User: Which surface of the Bacillales protein vraC does this 90-residue minibinder cover?

Target: MPHYLKDGHEQQEMVFHKKDVEAYNQLFKRSNSTDVSPLYCASLWPEFELFKPFISTNLLLKSTEIEQYHPLKIDVIYQVRLTLIEQKKIRQFIKYSFEMKINKNRTNCIYIMQTFLEKV

Starting binder: DQFAKLYPILLAIAQEAIPAKYSKKNKEVNLPWLHILIKKNKKGEEQIRIRINNSEEIYLFAQDFAKSKIGEPITLEILQEFLKKFKEEF

Computed backbone of the complex, before any changes:
Amino acid sequence: MPHYLKDGHEQQEMVFHKKDVEAYNQLFKRSNSTDVSPLYCASLWPEFELFKPFISTNLLLKSTEIEQYHPLKIDVIYQVRLTLIEQKKIRQFIKYSFEMKINKNRTNCIYIMQTFLEKV
Amino acid sequence: DQFAKLYPILLAIAQEAIPAKYSKKNKEVNLPWLHILIKKNKKGEEQIRIRINNSEEIYLFAQDFAKSKIGEPITLEILQEFLKKFKEEF
């Protein structure tokens, strides 16, 4: 997959399996073991071919912005769309902005924007 | 590869641990580098807004830990070890 797809996107169907969500929540000793944390959702990038070329670079996560409009449920199929929405050189850095939307049917449940910096 | 799978999980753990220091009981946190707002919509569902601006030191810590585990399967014990070390450092 080309690394230069500035306005490229990728969509996948994903399920937040009970086992995985419970294991994550157990780390934080949470009483509601089946809540799907929006920050847990931010860990999904490796499942996307669009993001894989960036994992092996010197990327530093600078900021995370999350809007949860509706809670996610375990064992439900969601449509997850990852988009590279910005690639911009700023002095000695290249800024990459990735947008993730997690939808059920036509409803947006979670919006995630994460900005990474690569030192050149 | 194991780094590619582990590193994003460690970032999620670090980012989850940061708000917990400041907002166990608060529905709103307003700091220059951390904003949290939790409220309910008309259906009683939780709406959450989070904004985190972190120092590179946090993400370099997660990166170094992930590199140190190359060649090992990703286990709950490794994630627990990371969280413990992260809390000790930050």
């Amino acid at each position: 997959m080309p690394h230069y797809l500035k306005d490229g996107h990728e969509q996948q169907e994903m399920v937040f399996h009970k086992k995985d969500v419970e294991a994550y929540n157990q780390l934080f000793k949470r009483s509601n073991s089946t809540d799907v944390s929006p920050l847990y959702c931010a860990s999904l990038w490796p499942e996307f071919e669009l993001f894989k070329p960036f994992i092996s670079t010197n990327l530093l996560l600078k900021s995370t912005e999350i809007e949860q409009y509706h809670p996610l449920k375990i064992d439900v199929i969601y449509q997850v769309r990852l988009t590279l929405i910005e690639q911009k050189k700023i002095r000695q850095f290249i800024k990459y902005s990735f947008e993730m939307k997690i939808n059920k049917n036509r409803t947006n449940c979670i919006y995630i924007m994460q900005t990474f910096l690569e030192k050149v | 590869d194991q780094f590619a799978k582990l590193y994003p999980i460690l970032l999620a753990i670090a980012q989850e641990a940061i708000p917990a220091k400041y907002s166990k009981k608060n529905k709103e946190v307003n700091l220059p580098w951390l904003h949290i707002l939790i409220k309910k919509n008309k259906k009683g569902e939780e709406q959450i807004r989070i904004r985190i601006n972190n120092s590179e030191e946090i993400y370099l810590f997660a990166q170094d830990f992930a590199k140190s585990k190359i060649g090992e399967p990703i286990t709950l014990e490794i994630l627990q070890e990371f969280l413990k070390k992260f809390k000790e450092e930050f």

Expert: It covers a helical patch and a neighbouring strand. The binder's first helix lies across target Tyr24, Phe28, Leu39 and Ser43, while its third helix gathers around target Leu27. Its third strand and the following loop pair with the target backbone from Lys62 to Gln68, and its second helix meets target Leu60 and Leu61.

All structures and outcomes here are computed predictions, with no experiment to confirm them. Each mutant carries substitutions in the binder and is compared with the template, the best design so far.

User: What does Leu76Asn do?

Expert: Leu76, in the third helix, rests against target Leu27. Predicted affinity is about the same, so the template stays. Asparagine hydrogen-bonds to the backbone of target Leu27 and touches target Lys29, which may offset the lost hydrophobic contact.

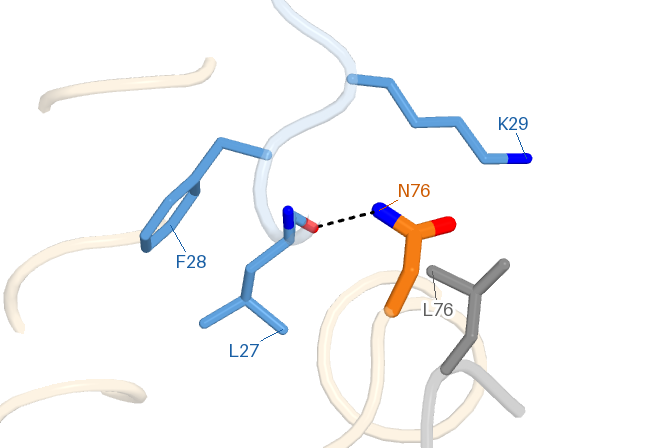
Leu76Asn beside target Leu27, Phe28 and Lys29, with the old binder laid onto the new pose, the old side chain gray, the new one orange and target residues blue. These views use one predicted model apiece and draw its polar contacts as dashes; only those that persist from model to model count as bonds in the text.

User: And Glu46Leu + Ile48Pro?

Expert: Both third-strand residues hydrogen-bond through their backbones to target Gln68. The mutant scores far below the template. Both bonds vanish, and binder Glu45 loses target His70 and Pro71. Proline lacks the amide hydrogen used in strand pairing, making it a likely cause, though its effect is not isolated.

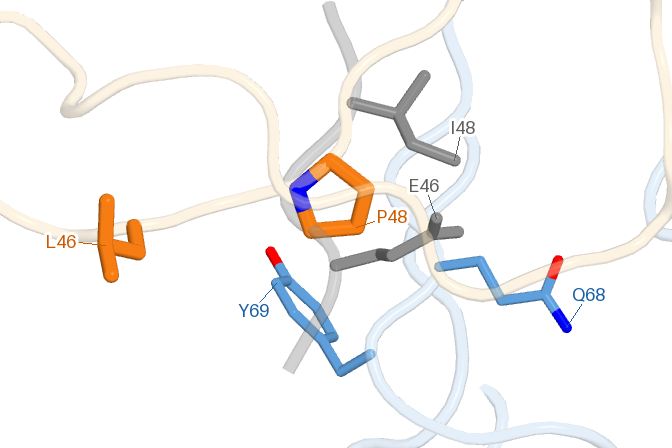
Glu46Leu + Ile48Pro near target Gln68 and Tyr69, with the old binder laid onto the new pose.

User: How does Ala12Met + Ile50Val fare?

Expert: Ala12, in the first helix, makes a backbone hydrogen bond to target Tyr24. Ile50, in the third strand, pairs with target Ile66 and touches target Leu39. The modelled interface deteriorates sharply. Methionine contacts target Tyr24 and Ser43 but loses the hydrogen bond, while valine keeps the pairing and no longer reaches Leu39. Crowding at one site and a gap at the other could both contribute.

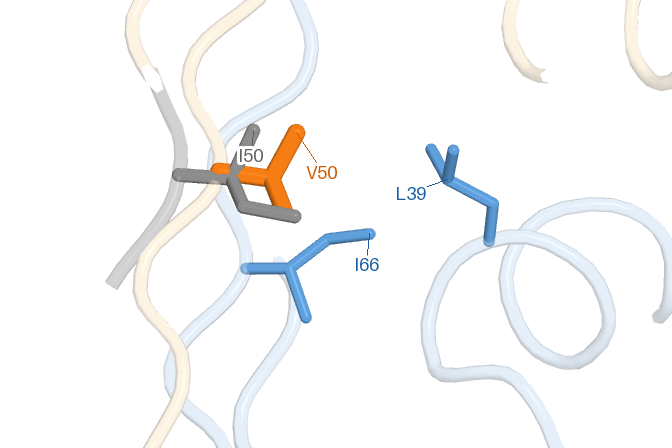
Ile50Val with target Leu39 and Ile66.

User: What about Ala12Ile alone?

Expert: This replaces only the alanine bonded to target Tyr24, and predicted affinity is lower. Isoleucine reaches target Leu39, Ala42 and Ser43, yet the backbone bond disappears again. A small side chain probably lets the helix sit close enough to form it.

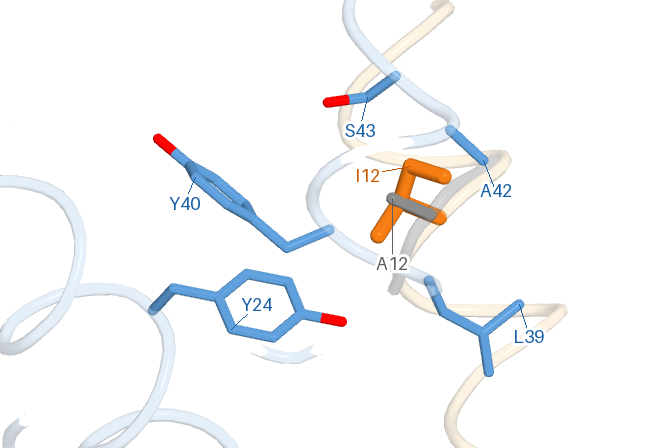
Ala12Ile among target Tyr24, Leu39, Ala42 and Ser43.

User: What happens with Ala4Glu + Leu79Ile?

Expert: Ala4, early in the first helix, touches target Ile55, and Leu79, in the third, touches target Leu27. The predicted effect is strongly negative. Both new residues keep those partners, but binder Ala12 loses its bond to target Tyr24, among other shifts. A charge beside a hydrophobic residue, or a beta-branched side chain within a helix, might disturb the fit, but the contacts do not settle which.

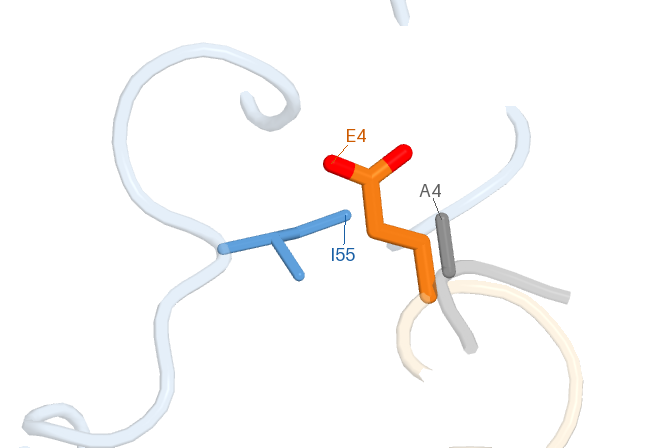
Ala4Glu next to target Ile55.

User: And Tyr59Ala?

Expert: Tyr59, in the second helix, leans on target Leu61. The substitution is predicted to strengthen binding, and this mutant becomes the template. Alanine contacts both target Leu60 and Leu61, while binder Ser55 gains hydrogen bonds to the backbone of target Leu61 and Lys62. Removing the ring seems to let the helix and the preceding loop settle against the target strand.

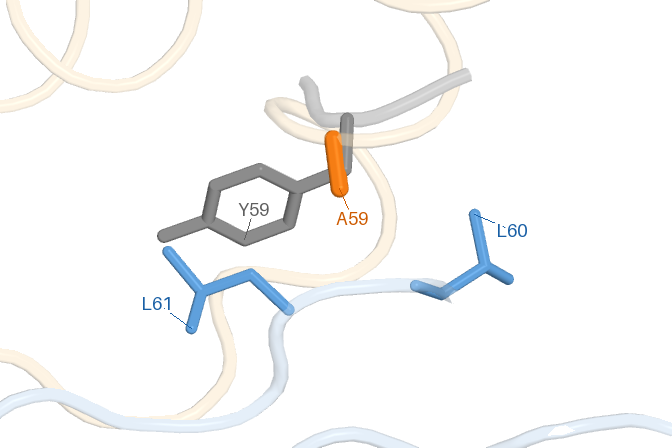
Tyr59Ala against target Leu60 and Leu61.

User: What does Gln15Ser + Glu46Met do?

Expert: Gln15, in the first helix, hydrogen-bonds to target Thr64 and touches target Leu39 and Leu61, while the Glu46 backbone bonds to target Gln68. This mutant scores below the template. Serine retains only Leu39, and methionine merely grazes target Gln68 and Pro71. Either lost hydrogen bond could account for the decline.

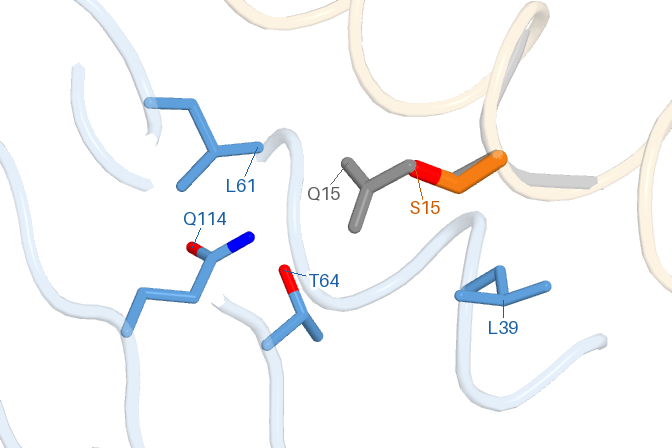
Gln15Ser with target Leu39, Leu61, Thr64 and Gln114.

User: How about Ser55Glu?

Expert: Ser55, in the loop before the second helix, bonds to the backbone of target Leu61 and Lys62. The predicted effect is neutral, and serine stays. Glutamate keeps the backbone pairing with Lys62, lies along target Leu61 to Ser63 and bonds to target Thr64, apparently an even trade.

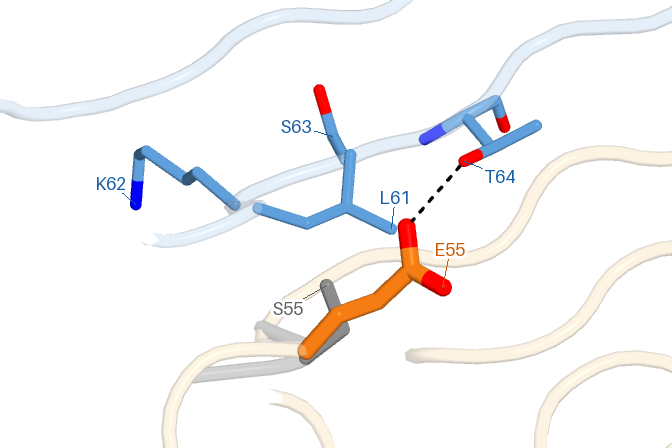
Ser55Glu along target Leu61, Lys62, Ser63 and Thr64.

User: And Tyr7Asp?

Expert: In the template, Tyr7 extends from the first helix to hydrogen-bond with the backbone of target Leu59. Predicted affinity is much lower. Aspartate finds no lasting partner, and binder Ala12 and Glu16 lose contacts with target Tyr24. It is probably too short to replace a tyrosine that helps position the whole helix.

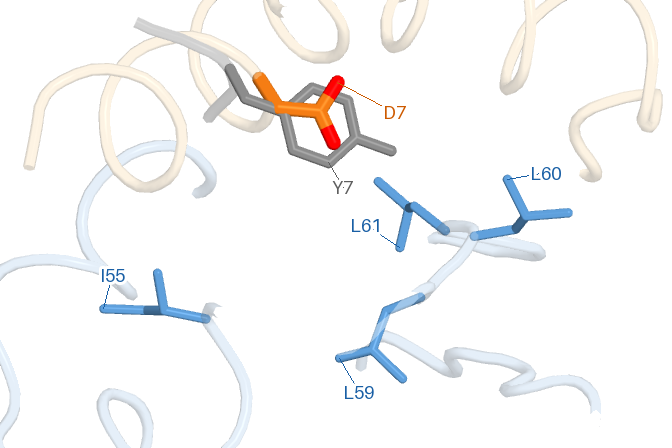
Tyr7Asp near target Ile55, Leu59, Leu60 and Leu61.

User: What comes of Ala12Ile + Glu56Asn?

Expert: Ala12 bonds to target Tyr24, and Glu56, in the second helix, forms a salt bridge with target Lys62. The pair is predicted to weaken binding. Isoleucine touches target Tyr24, Ala42 and Ser43 but again forfeits the backbone bond, while asparagine replaces the salt bridge with a hydrogen bond. Ala12Ile was unfavorable alone on the earlier template, so Glu56Asn need not be responsible.

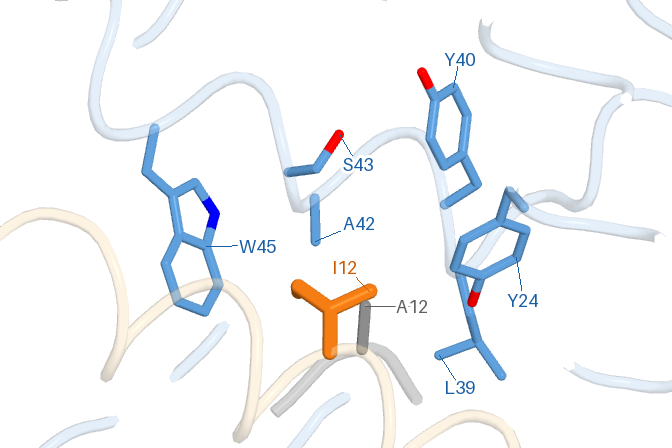
Ala12Ile surrounded by target Tyr24, Leu39, Ala42 and Ser43.

User: What about Glu16Asp?

Expert: Glu16, in the first helix, hydrogen-bonds to target Tyr24 and Ser37, forms a salt bridge with target Arg30, and lies against target Phe28 and Leu39. The mutant scores level with the template and is not kept. Aspartate preserves those hydrogen bonds and the salt bridge, suggesting that the carboxylate matters more than side-chain length.

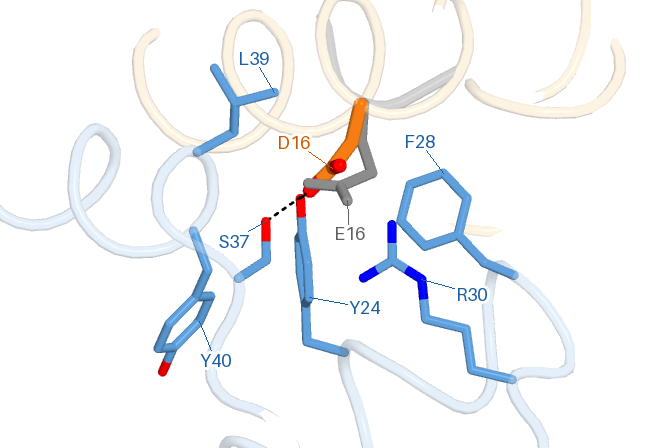
Glu16Asp facing target Tyr24, Phe28, Arg30 and Ser37.

User: And Glu16Asp + Ile48Gln?

Expert: Glu16 holds that same polar network, while Ile48 touches target Pro38 and Gln68 and pairs with the latter's backbone. Predicted affinity hardly moves, so the template stands. Aspartate again maintains the network, and glutamine loses the side-chain contacts but keeps the pairing. Taken with the proline mutant, this suggests that position 48 contributes mainly through its backbone.

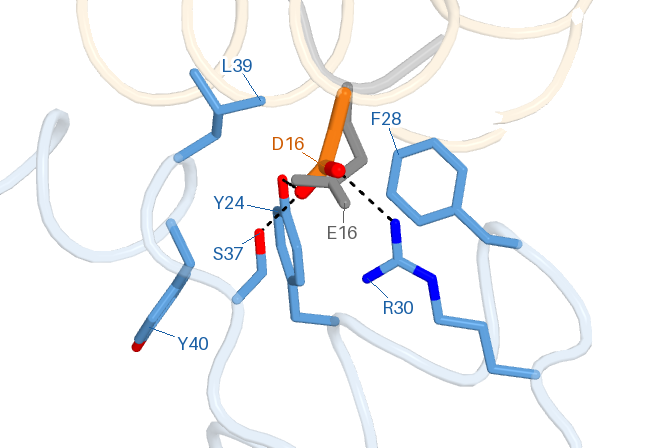
Glu16Asp in the double mutant, with target Tyr24, Arg30, Ser37 and Leu39.

User: What does Ser55Phe do?

Expert: It replaces the loop serine bonded to the backbone of target Leu61 and Lys62. The modelled interface is about as good as before, and the template is unchanged. Phenylalanine rests on both residues and keeps the backbone pairing with Lys62. Serine, glutamate and phenylalanine all share that pairing, which may explain the tolerance.

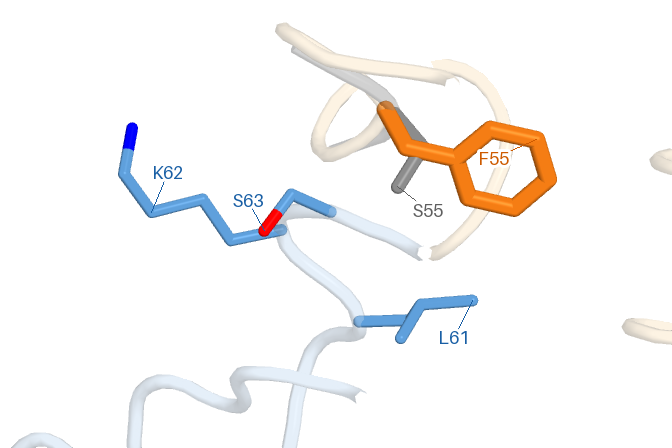
Ser55Phe beside target Leu61, Lys62 and Ser63.

User: How does Ala59Glu compare?

Expert: Ala59 sits against target Leu60 and Leu61. The predicted effect is negative. Glutamate keeps both contacts and adds a hydrogen bond to the Leu61 backbone, but binder Ser55 loses its bonds to the target strand. Like tyrosine, glutamate may be too large to let the loop settle.

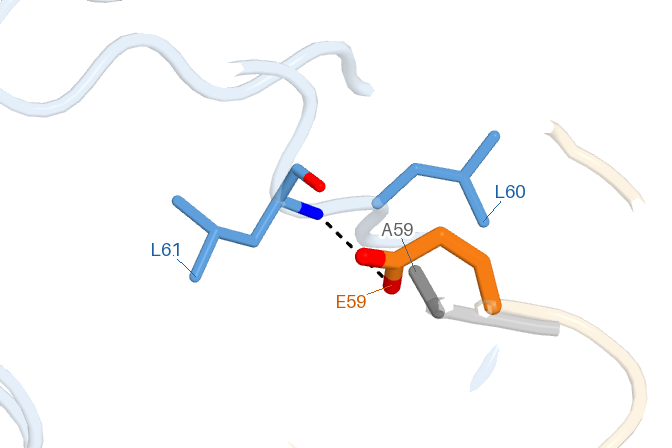
Ala59Glu with target Leu60 and Leu61.

User: What about Ile9Leu + Pro19Val?

Expert: Both lie in the first helix, where Ile9 only brushes target Ser43 and Pro19 scarcely reaches target Leu39. The modelled interface improves, and both substitutions join Tyr59Ala in the template. Leucine now rests against target Tyr24, and valine against Leu39. Closer hydrophobic contact is a plausible reason, as is removing a proline from a helix, but neither substitution can be credited alone.

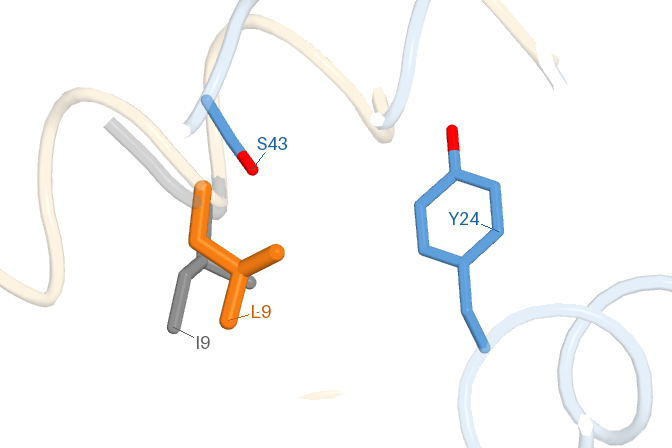
Ile9Leu near target Tyr24 and Ser43.

User: And Ala17Phe?

Expert: Ala17, also in the first helix, makes only glancing contact with target Phe28. Predicted affinity is essentially unchanged, so alanine stays. Phenylalanine engages Phe28 no more closely, so the added hydrophobic surface apparently goes unused.

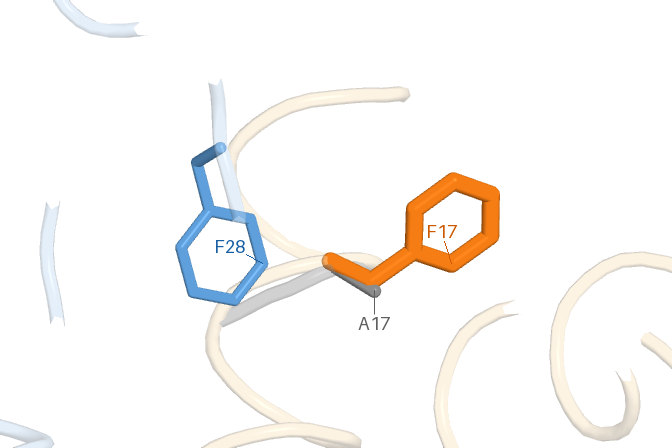
Ala17Phe near target Phe28.

User: What happens with Glu16Ile + Arg51Leu?

Expert: Glu16 bonds to target Tyr24, Ser37 and Arg30, whereas Arg51, in the third strand, only skims target Thr64 and Glu65. The mutant scores below the template. Isoleucine keeps nonpolar contacts with target Tyr24, Phe28 and Leu39 but none of the polar bonds, and leucine touches Glu65. Binder Leu9 and Ala12 also lose their contacts with Tyr24. The missing carboxylate is the likelier cause, though the two substitutions are not separated.

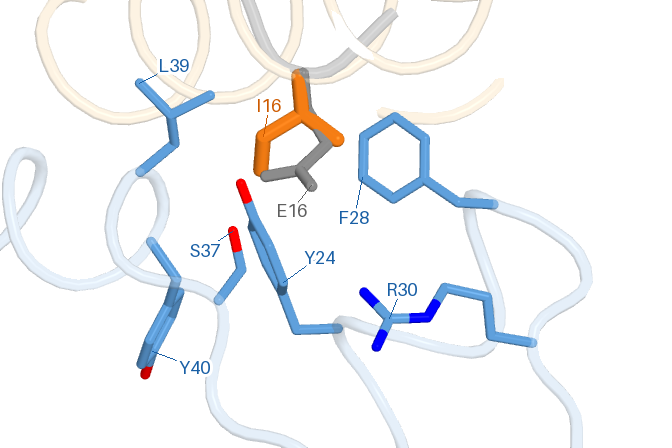
Glu16Ile among target Tyr24, Phe28, Arg30, Ser37 and Leu39.

User: Which design is best overall?

Expert: The one carrying Ile9Leu + Pro19Val + Tyr59Ala. Its predicted affinity is far higher than that of the starting binder, and its interface is modelled with confidence.

Best binder: DQFAKLYPLLLAIAQEAIVAKYSKKNKEVNLPWLHILIKKNKKGEEQIRIRINNSEEIALFAQDFAKSKIGEPITLEILQEFLKKFKEEF

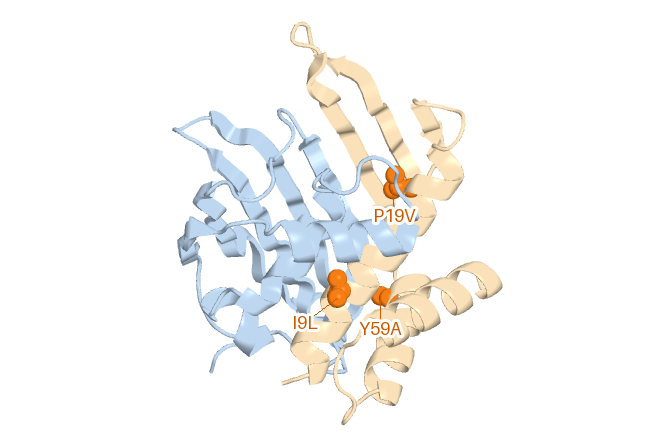
The whole complex, with the target pale blue, the binder pale orange and the side chains from Ile9Leu + Pro19Val + Tyr59Ala as orange spheres.

User: So what does this target want from a binder?

Expert: The predictions favor a closely seated first helix. That means tyrosine at binder position 7 to reach the backbone of target Leu59, alanine at 12 beside target Tyr24, and glutamate or aspartate at 16 for target Tyr24, Arg30 and Ser37. Binder Leu9 and Val19 are favored as a pair, against target Tyr24 and Leu39, and binder Gln15 supplies a hydrogen bond to target Thr64.

Along the target strand, they favor intact backbone bonding from binder positions 46, 48, 50, 52, 54 and 55, with a small residue at 59 against target Leu60 and Leu61. Side chains at binder positions 48 and 55 appear to have some freedom as long as the pairing survives. The third helix covers target Leu27 and Phe28 mostly with leucines, although position 76 also accepts asparagine.

The predictions disfavor bulk at binder positions 12 and 59 and a short acid at 7. On the less direct evidence of double mutants, they also argue against proline in the pairing strand, loss of the acid at 16, and glutamate at 4 combined with isoleucine at 79.